# Mutational analysis of a nanobody designed against transcription-repair coupling factor

Target sequence, from a gammaproteobacterial transcription-repair coupling factor: MEMLEQAVEALKEGKEPSLDDLLREQTEVELRIPALLPEDYIPDINTRLSLYKRIASVGNDGQLTELKVELIDRFGPLPDATKNLLEVSKIKLSAANIKVDKVEAHEKGGFIEFYPDADINPMYLVKLLQTEPQKYAMDGPTKIKFMQSLVDRRDRINFVHNLIERFAQNRAA

Starting nanobody (VHH): QVQLQESGGGLVQAGGSLRLSCAASGSISDVYILTWYRQAPGKQREWVATMYHDYPDNYASSVEGRFTLSRDNAKNTVYLQMNSLKPEDTAVYYCNLWDSNGNYWGQGTQVTVSS

Here is the predicted structure of the unmutated complex.
């Protein structure tokens, strides 16, 4: 109830609600890209709020694909910001699977912060630090920073998603 | 399975020193990450320091320069040397060991710094 009211108030004030504010309990992903349902794509505020909630509630890639098809069928081709919203949601699913707390990325790099009980192999983490020390560094016990140019938004999305999948694929030692 | 036992806590005057130990027993991997956390009453658990395998140790800004990690591989024990202690350092200190087999916690040791 409080989350829905916060989203409604943000929209009434001309602000865009973040997906993280709507969920409060999910992995936070901040890529500094437009990731939203635009008003000129879906004018009705209640429809947008309902769809944000449904996107946030998907449990797997199949459900996200079904939502993508529904959006296209009901409202037409996806705007770039909506494509980004779906990609961010896909990243959130992958990150949550290995117990990532937060991911941030910007034009010069970013970080992945894991929960202390993250479902990853720490040997893979150490391997990255030892073999690619100019690209990766630690900031505390569970935050790994990455340093590279990510000016292109598509490259940024792909890099972040690929890195999370590499941690997932290397869970077994 | 791995079992962790912290020791070395106690009561100390401000400006004093303590050395905490985290002794590991059982089957631990050759590569592990060992972290000290602390928790004061009514506060969130706070990161203190982390020892990595073949990588520089890392410290929270509030303790850097005052706390130092060291290791005795023969005893499978990691130490936290705490110097120039302040009342703000008062907390239960926990060690955490993270290896390819799992994530293990000790039961904690109380550190109390009086003014």
């Amino acid at each position: 109830m409080e989350m829905l009211e916060q989203a409604v108030e943000a929209l009434k004030e001309g602000k865009e609600p973040s997906l993280d504010d709507l969920l409060r309990e999910q992995t936070e992903v901040e890529l500094r890209i437009p990731a939203l349902l635009p008003e000129d794509y879906i004018p009705d505020i209640n429809t947008r709020l309902s769809l944000y909630k449904r996107i946030a509630s998907v449990g797997n890639d199949g459900q996200l694909t079904e939502l993508k098809v529904e959006l296209i069928d009901r409202f037409g081709p996806l705007p770039d910001a909506t494509k980004n919203l779906l990609e961010v949601s896909k990243i959130k699913l992958s990150a949550a699977n290995i117990k990532v707390d937060k991911v941030e990325a910007h034009e010069k790099g970013g970080f992945i912060e894991f929960y202390p009980d993250a479902d990853i192999n720490p040997m893979y983490l150490v391997k990255l630090l030892q073999t690619e020390p100019q690209k990766y560094a630690m900031d505390g016990p569970t935050k790994i920073k990455f340093m590279q140019s990510l000016v292109d938004r598509r490259d940024r999305i792909n890099f972040v998603h690929n890195l999370i999948e590499r941690f997932a694929q290397n869970r077994a030692a | 399975q791995v079992q962790l036992q912290e020791s070395g806590g106690g009561l100390v005057q401000a400006g004093g020193s303590l050395r905490l130990s985290c002794a590991a027993s059982g089957s631990i991997s050759d590569v592990y990450i060992l972290t000290w956390y602390r928790q004061a009453p009514g506060k969130q658990r706070e990161w203190v320091a982390t020892m990595y395998h073949d990588y520089p140790d890392n410290y929270a800004s509030s303790v850097e320069g005052r706390f130092t990690l060291s290791r005795d591989n023969a005893k499978n024990t990691v130490y936290l040397q705490m110097n120039s202690l302040k009342p703000e350092d008062t907390a239960v200190y926990y060690c955490n060991l993270w290896d390819s087999n799992g994530n293990y916690w000790g039961q904690g040791t109380q550190v109390t710094v009086s003014s």

The site comprised a target helix bearing P122, M123, V126, L129 and Q130, a strand bearing M138 and G140, and loops containing P116, I120 and P141. Numbering is sequential along each chain, rather than by an antibody scheme; here, residues numbered 116 or higher are the target's and all others are the binder's. All structures and outcomes were computational predictions, not laboratory measurements. Each step mutated the working design, the best sequence so far, and was compared with it.

## Step 1: Y52S and D99I

In CDR2, Y52 packed against target M138 and hydrogen-bonded to the G140 backbone; D99 in CDR3 grazed P122. Seemingly, the variant's predicted affinity was far lower, and it was discarded. No reliable pose emerged. Serine probably could not replace tyrosine's reach, although the mutations were not separated.

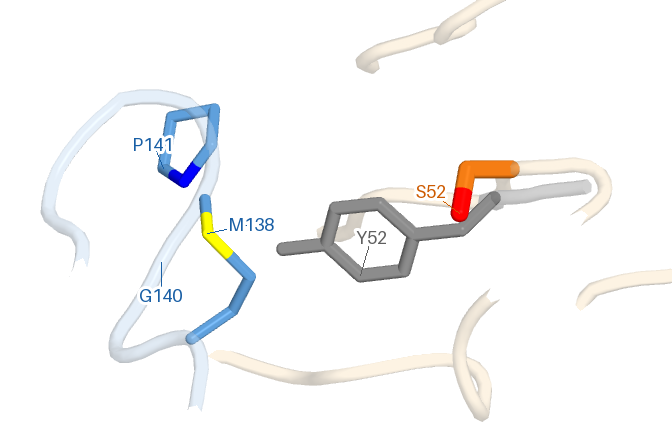
Y52S, overlaid on the earlier pose, beside target M138, G140 and P141, with the old side chain gray, the new one orange and target residues blue. Throughout, dashed lines are the polar contacts of just the one model drawn; the text counts only contacts that most of the models share.

## Step 2: V31A, T35R, D99M and S100L

In CDR1, V31 contacted target M123 and T35 contacted P141, while D99 and S100 in CDR3 only brushed the area around P122. Put simply, these mutations made the modelled binder stick far more tightly, and all were kept. L100 packed against N121, A31 retained M123, and R35 and M99 made marginal contact. W98 gained L125 and the D54 backbone bonded to Q130, although Y52 lost its hydrogen bond. Leucine's larger nonpolar surface may have helped, but its share was not isolated.

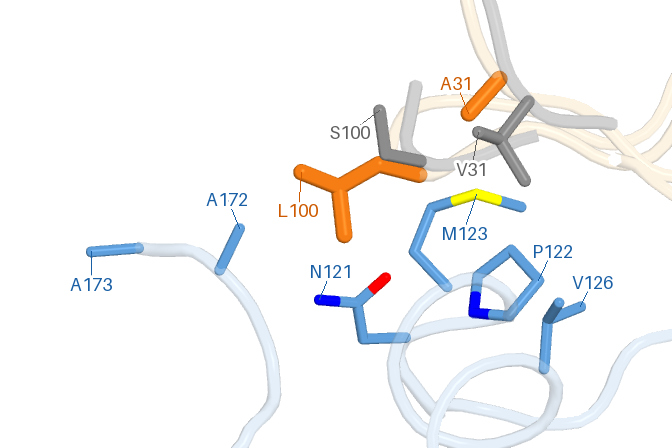
S100L and V31A beside target N121, P122 and M123.

## Step 3: A31P and R35S

A31 rested on target M123, and R35 lightly touched P116, P141 and T142. The sequence containing both mutations was predicted to bind far more loosely and was dropped. It had no dependable pose; proline may have constrained CDR1 unfavorably.

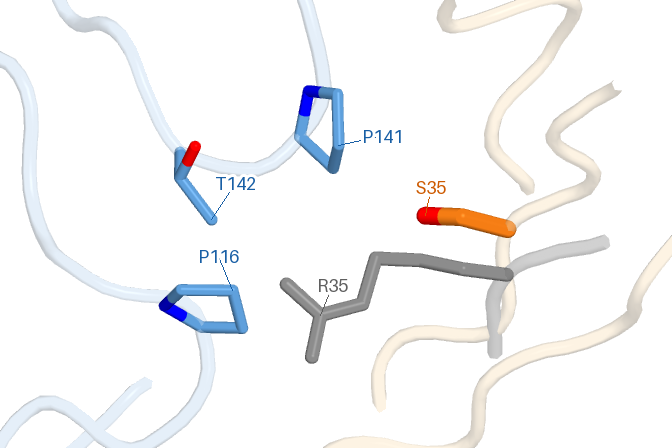
R35S beside target P116, P141 and T142.

## Step 4: Y32V and R35Y

Y32 in CDR1 had no persistent contact, and R35 skirted target P141. The variant's computed affinity was much lower, so the working design stood. V32 reached P122, M123 and V126, and Y35 packed on P141 and bonded to its backbone, but the A31–M123 and W98–L125 contacts disappeared. The new contacts may have come at the expense of better ones.

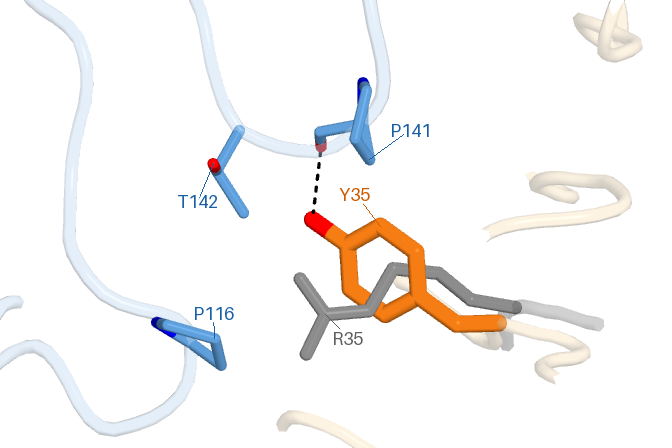
R35Y beside target P116, P141 and T142.

## Step 5: T50V and N58Q

In CDR2, T50 barely reached target P141, and N58 barely reached M138 and G140. These mutations made the binder stick more tightly in the prediction, and both were carried forward. V50 packed on P141, while Q58 packed on M138 and bonded to the M138 and G140 backbones. R35 settled against P116 and P141, and Y52 regained its G140 bond, although H53 lost its bond to Q130. Valine plausibly suited the nonpolar proline ring, and glutamine's extra methylene brought its amide within reach of the strand.

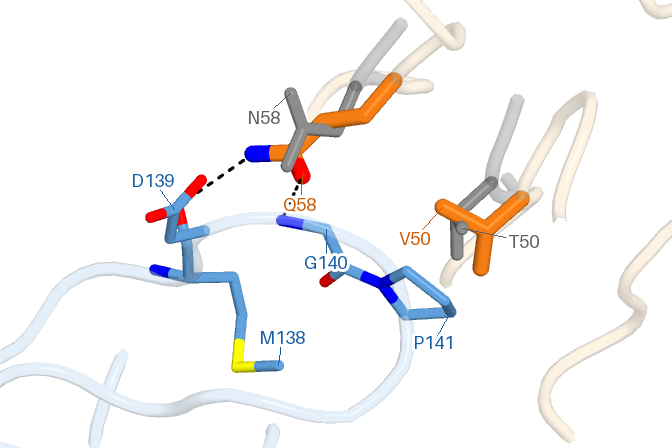
N58Q and T50V beside target M138, G140 and P141.

## Step 6: I33L, R35D, D54T and N103S

I33 contacted target P122, R35 contacted P116 and P141, and the D54 backbone bonded to Q130. R35 and CDR3's N103 both bonded to the P116 backbone. The mutant was predicted to bind far more loosely and was rejected. No credible pose was found. Aspartate could not donate arginine's hydrogen bond, one of several possible causes.

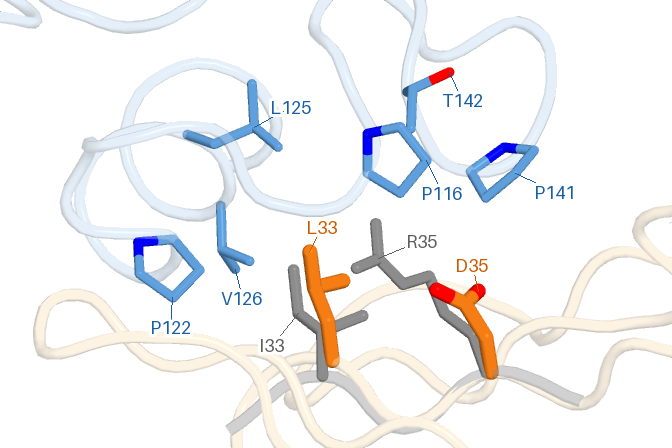
I33L and R35D, overlaid on the earlier pose, near target P116, P122 and P141.

## Step 7: Y52W and W98L

Y52 engaged target M138 and G140, while W98 in CDR3 covered I120, P122 and L125. Predicted affinity fell sharply, and the pair was not retained. W52 packed on L125 and M138 without the G140 bond, and L98 kept I120 and P122. Contacts around P116 were rearranged, and L100 left N121. Losing the tyrosine hydroxyl may have mattered, though either mutation could have contributed.

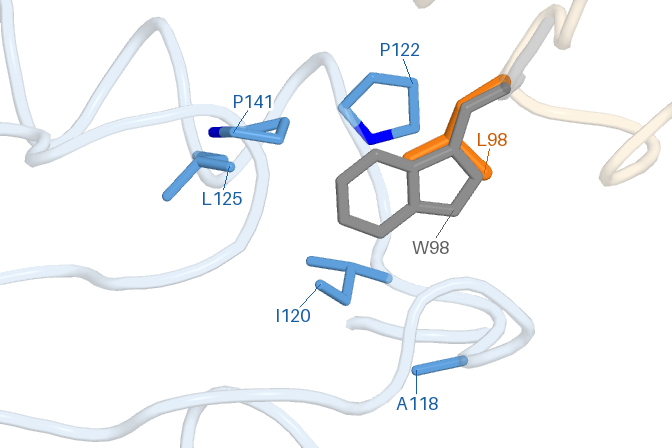
W98L beside target I120, P122 and L125.

## Step 8: Y52A, H53L, D54N and W98A

The old residues touched target M138 and G140 (Y52), M123 (H53), Q130 (D54), and I120, P122 and L125 (W98). The modelled binder stuck far less tightly and was set aside. No pose was trustworthy, probably because two alanines removed much of the packing surface.

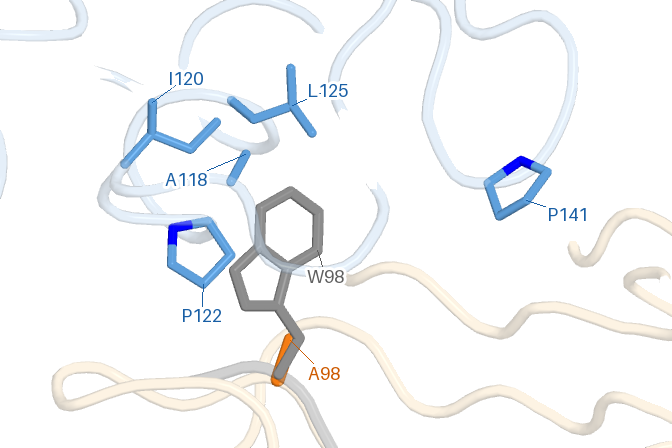
W98A, overlaid on the earlier pose, near target I120, P122 and L125.

## Step 9: Y32F and Q58Y

Y32 grazed target M123, and Q58 bonded to the M138 and G140 backbones. This sequence was predicted to bind much more loosely and was discarded. Its pose was unresolved; a rigid tyrosine presumably could not reproduce the amide's bonds.

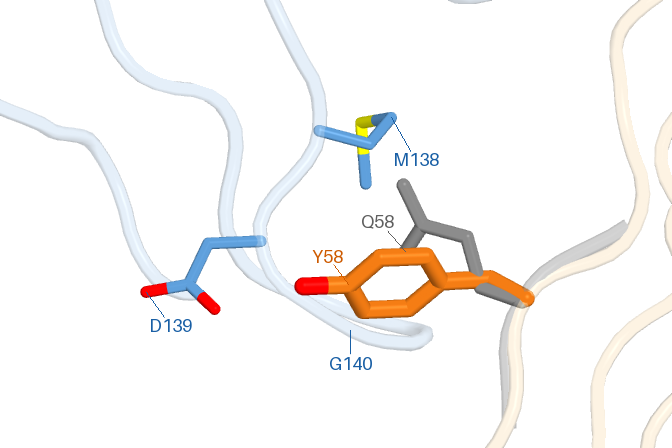
Q58Y, overlaid on the earlier pose, near target M138, D139 and G140.

## Step 10: Y32L, D54Y, Q58R and W98M

Y32 lay at the edge of target M123, D54 bonded to Q130, Q58 held the strand, and W98 covered I120, P122 and L125. Computed affinity was far lower, leaving the working design unchanged. No reliable pose emerged. Losing the Q58 amide was again a plausible cause among several.

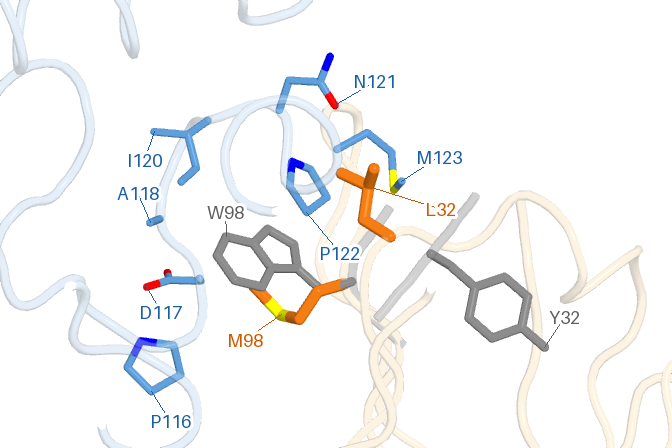
W98M and Y32L, overlaid on the earlier pose, near target I120, P122 and M123.

## Step 11: I33M and L100P

I33 packed on target P122, and L100 on N121 and A172. The mutations made the modelled binder stick much less tightly and were dropped. M33 contacted P141 instead, and P100 had no steady partner. Y32 gained P122 and M123, but A31 and H53 lost M123, suggesting a disturbed fit against the helix.

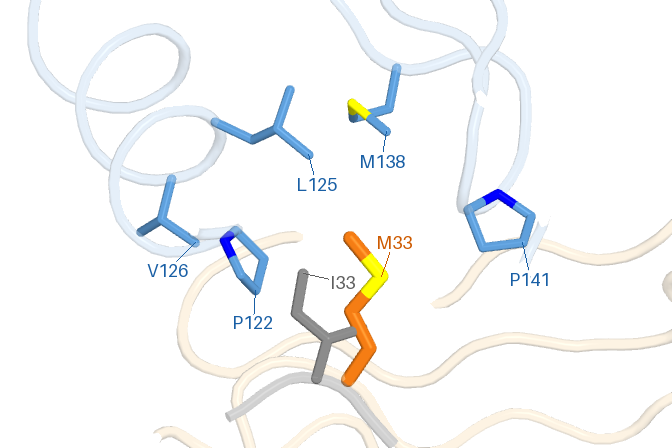
I33M beside target P122, L125 and P141.

## Step 12: R35T and W98L

R35 bonded to the target P116 backbone and packed on P116 and P141; W98 covered I120, P122 and L125. The sequence containing both mutations was predicted to bind more tightly and became the working design. The restored T35 packed on P141, and L98 on I120. A31 gained P122, D54 added a bond to Q130, and N103 bonded to the A118 backbone, while H53 lost M123. Two smaller side chains may have let neighboring residues seat better. W98L had also appeared in step 7, so its effect there may have depended on W52 or R35.

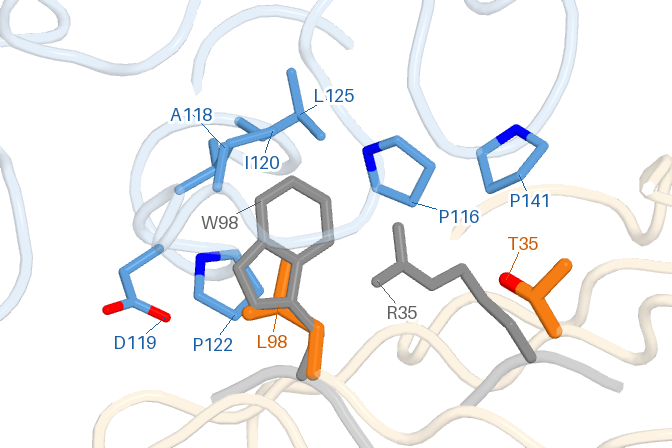
W98L and R35T beside target P116, I120, P122 and P141.

## Step 13: Y55G and L100E

Y55 in CDR2 packed on target L129 and M138 and bonded to the M138 backbone; L100 rested on N121 and P122. The variant's predicted affinity was far lower, and it was rejected. G55 made no lasting contact, and E100 touched M123 instead. L98 gained P122, but A31 and I33 lost it, and Q58 stopped packing on M138. Removing the ring and placing a charge beside nonpolar residues were both plausible costs.

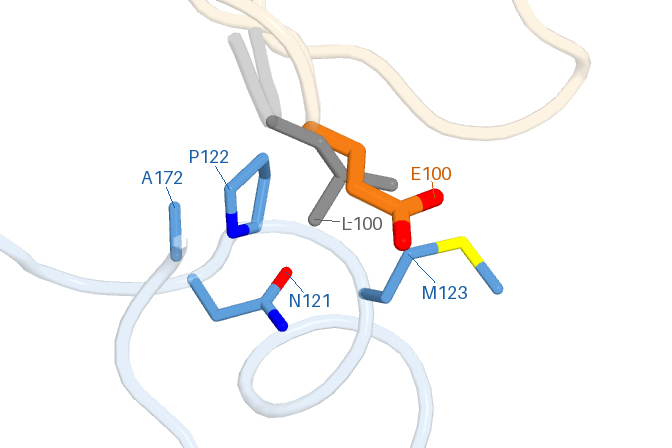
L100E beside target N121, P122 and M123.

## Step 14: V50T, Y52H, Y55W and G102A

V50 contacted target P141, Y52 and Y55 packed on M138 and bonded to the strand, and G102 in CDR3 had no steady contact. The modelled binder stuck far less tightly and was not kept. No convincing pose was obtained, suggesting that other aromatic rings could not simply replace the two tyrosines.

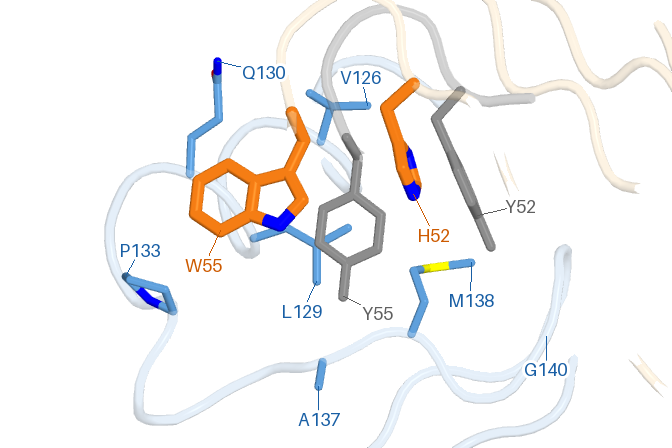
Y55W and Y52H near target L129, M138 and G140.

## Step 15: A31V and Y55V

A31 touched target P122 and M123, while Y55 bridged L129 and M138. This sequence was predicted to bind more loosely and was discarded. V31 kept both contacts, but V55 held only L129, and D54 lost one bond to Q130. Valine probably preserved some hydrophobic packing at position 55 but could neither reach M138 nor bond to it.

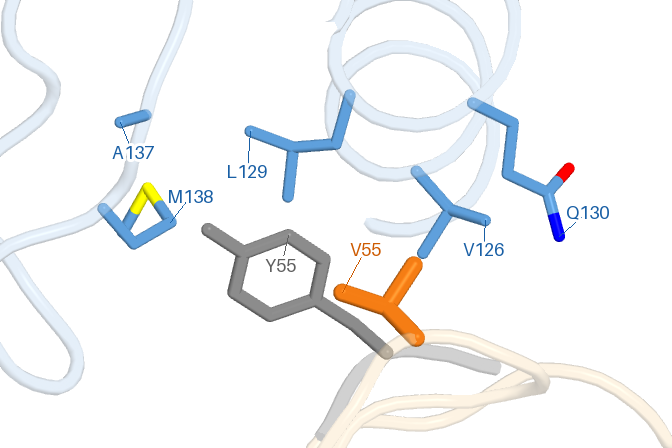
Y55V beside target L129, Q130 and M138.

## Step 16: A31G, D54N, D57P and L100S

A31 packed on target P122 and M123, D54 bonded twice to Q130, and L100 packed on N121 and P122; D57 in CDR2 had no stable partner. Computed affinity was much lower, and the working design stood. G31, N54 and S100 only brushed those partners, and P57 gained none. The pose shifted, separating Y55 from M138 and breaking the N103–A118 bond, perhaps because several supports weakened together.

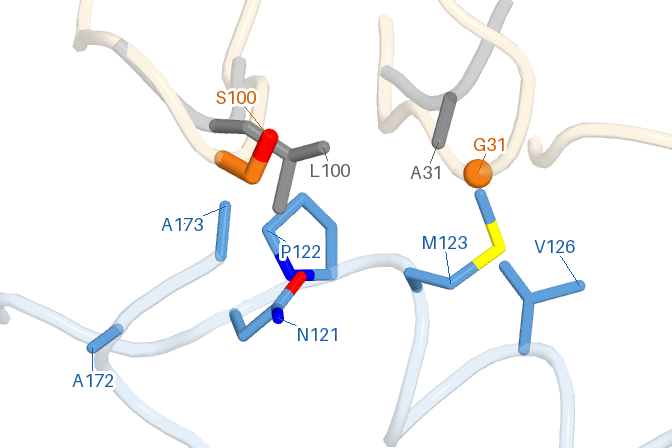
L100S and A31G beside target N121, P122 and M123.

## Step 17: D54L and Y55H

D54 bonded to target Q130, and Y55 engaged L129 and M138. These mutations made the binder stick far less tightly in the prediction and were dropped. L54 packed on V126, and H55 kept only L129. The added nonpolar contact apparently did not repay the lost hydrogen bonds and M138 packing.

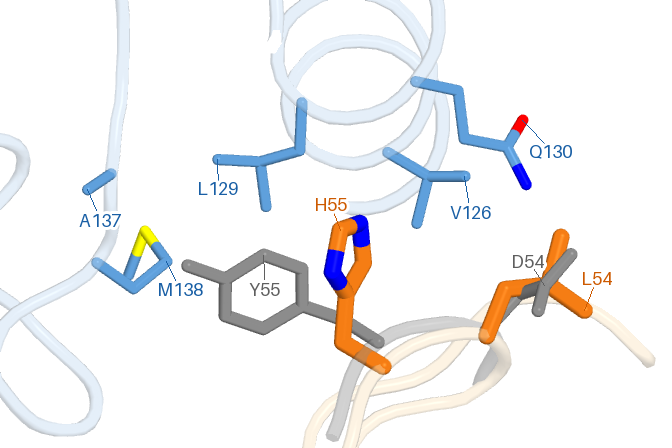
Y55H and D54L beside target V126, L129, Q130 and M138.

## Final design and site preferences

The best design came from step 12 and differed from the start by V31A, T50V, N58Q, W98L, D99M and S100L. Its interface was modelled with confidence, and its predicted binding was far stronger than the starting nanobody's.

Final sequence: QVQLQESGGGLVQAGGSLRLSCAASGSISDAYILTWYRQAPGKQREWVAVMYHDYPDQYASSVEGRFTLSRDNAKNTVYLQMNSLKPEDTAVYYCNLLMLNGNYWGQGTQVTVSS

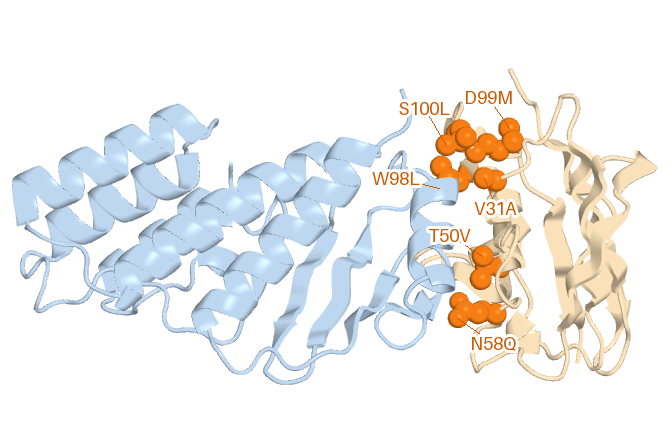
The final complex, with the target pale blue, the binder pale orange and side chains that differ from the start as orange spheres.

Because mutations were always combined, single-position preferences remained inferences. Along the target's M138–G140 strand, the predictions favored side chains that both packed and hydrogen-bonded to the backbone: Y52, Y55 and Q58. They also favored polar partners for target Q130 (D54) and for the P116 and A118 backbones (N103).

Elsewhere they favored mostly nonpolar packing: A31, I33, L98 and L100 across target I120–M123, T35, W47 and V50 around P141, and Y37 and W105 against P116. They disfavored variants that replaced either CDR2 tyrosine, Q58 or D54, introduced proline into the binding loops, or exchanged L100 for a small or charged residue.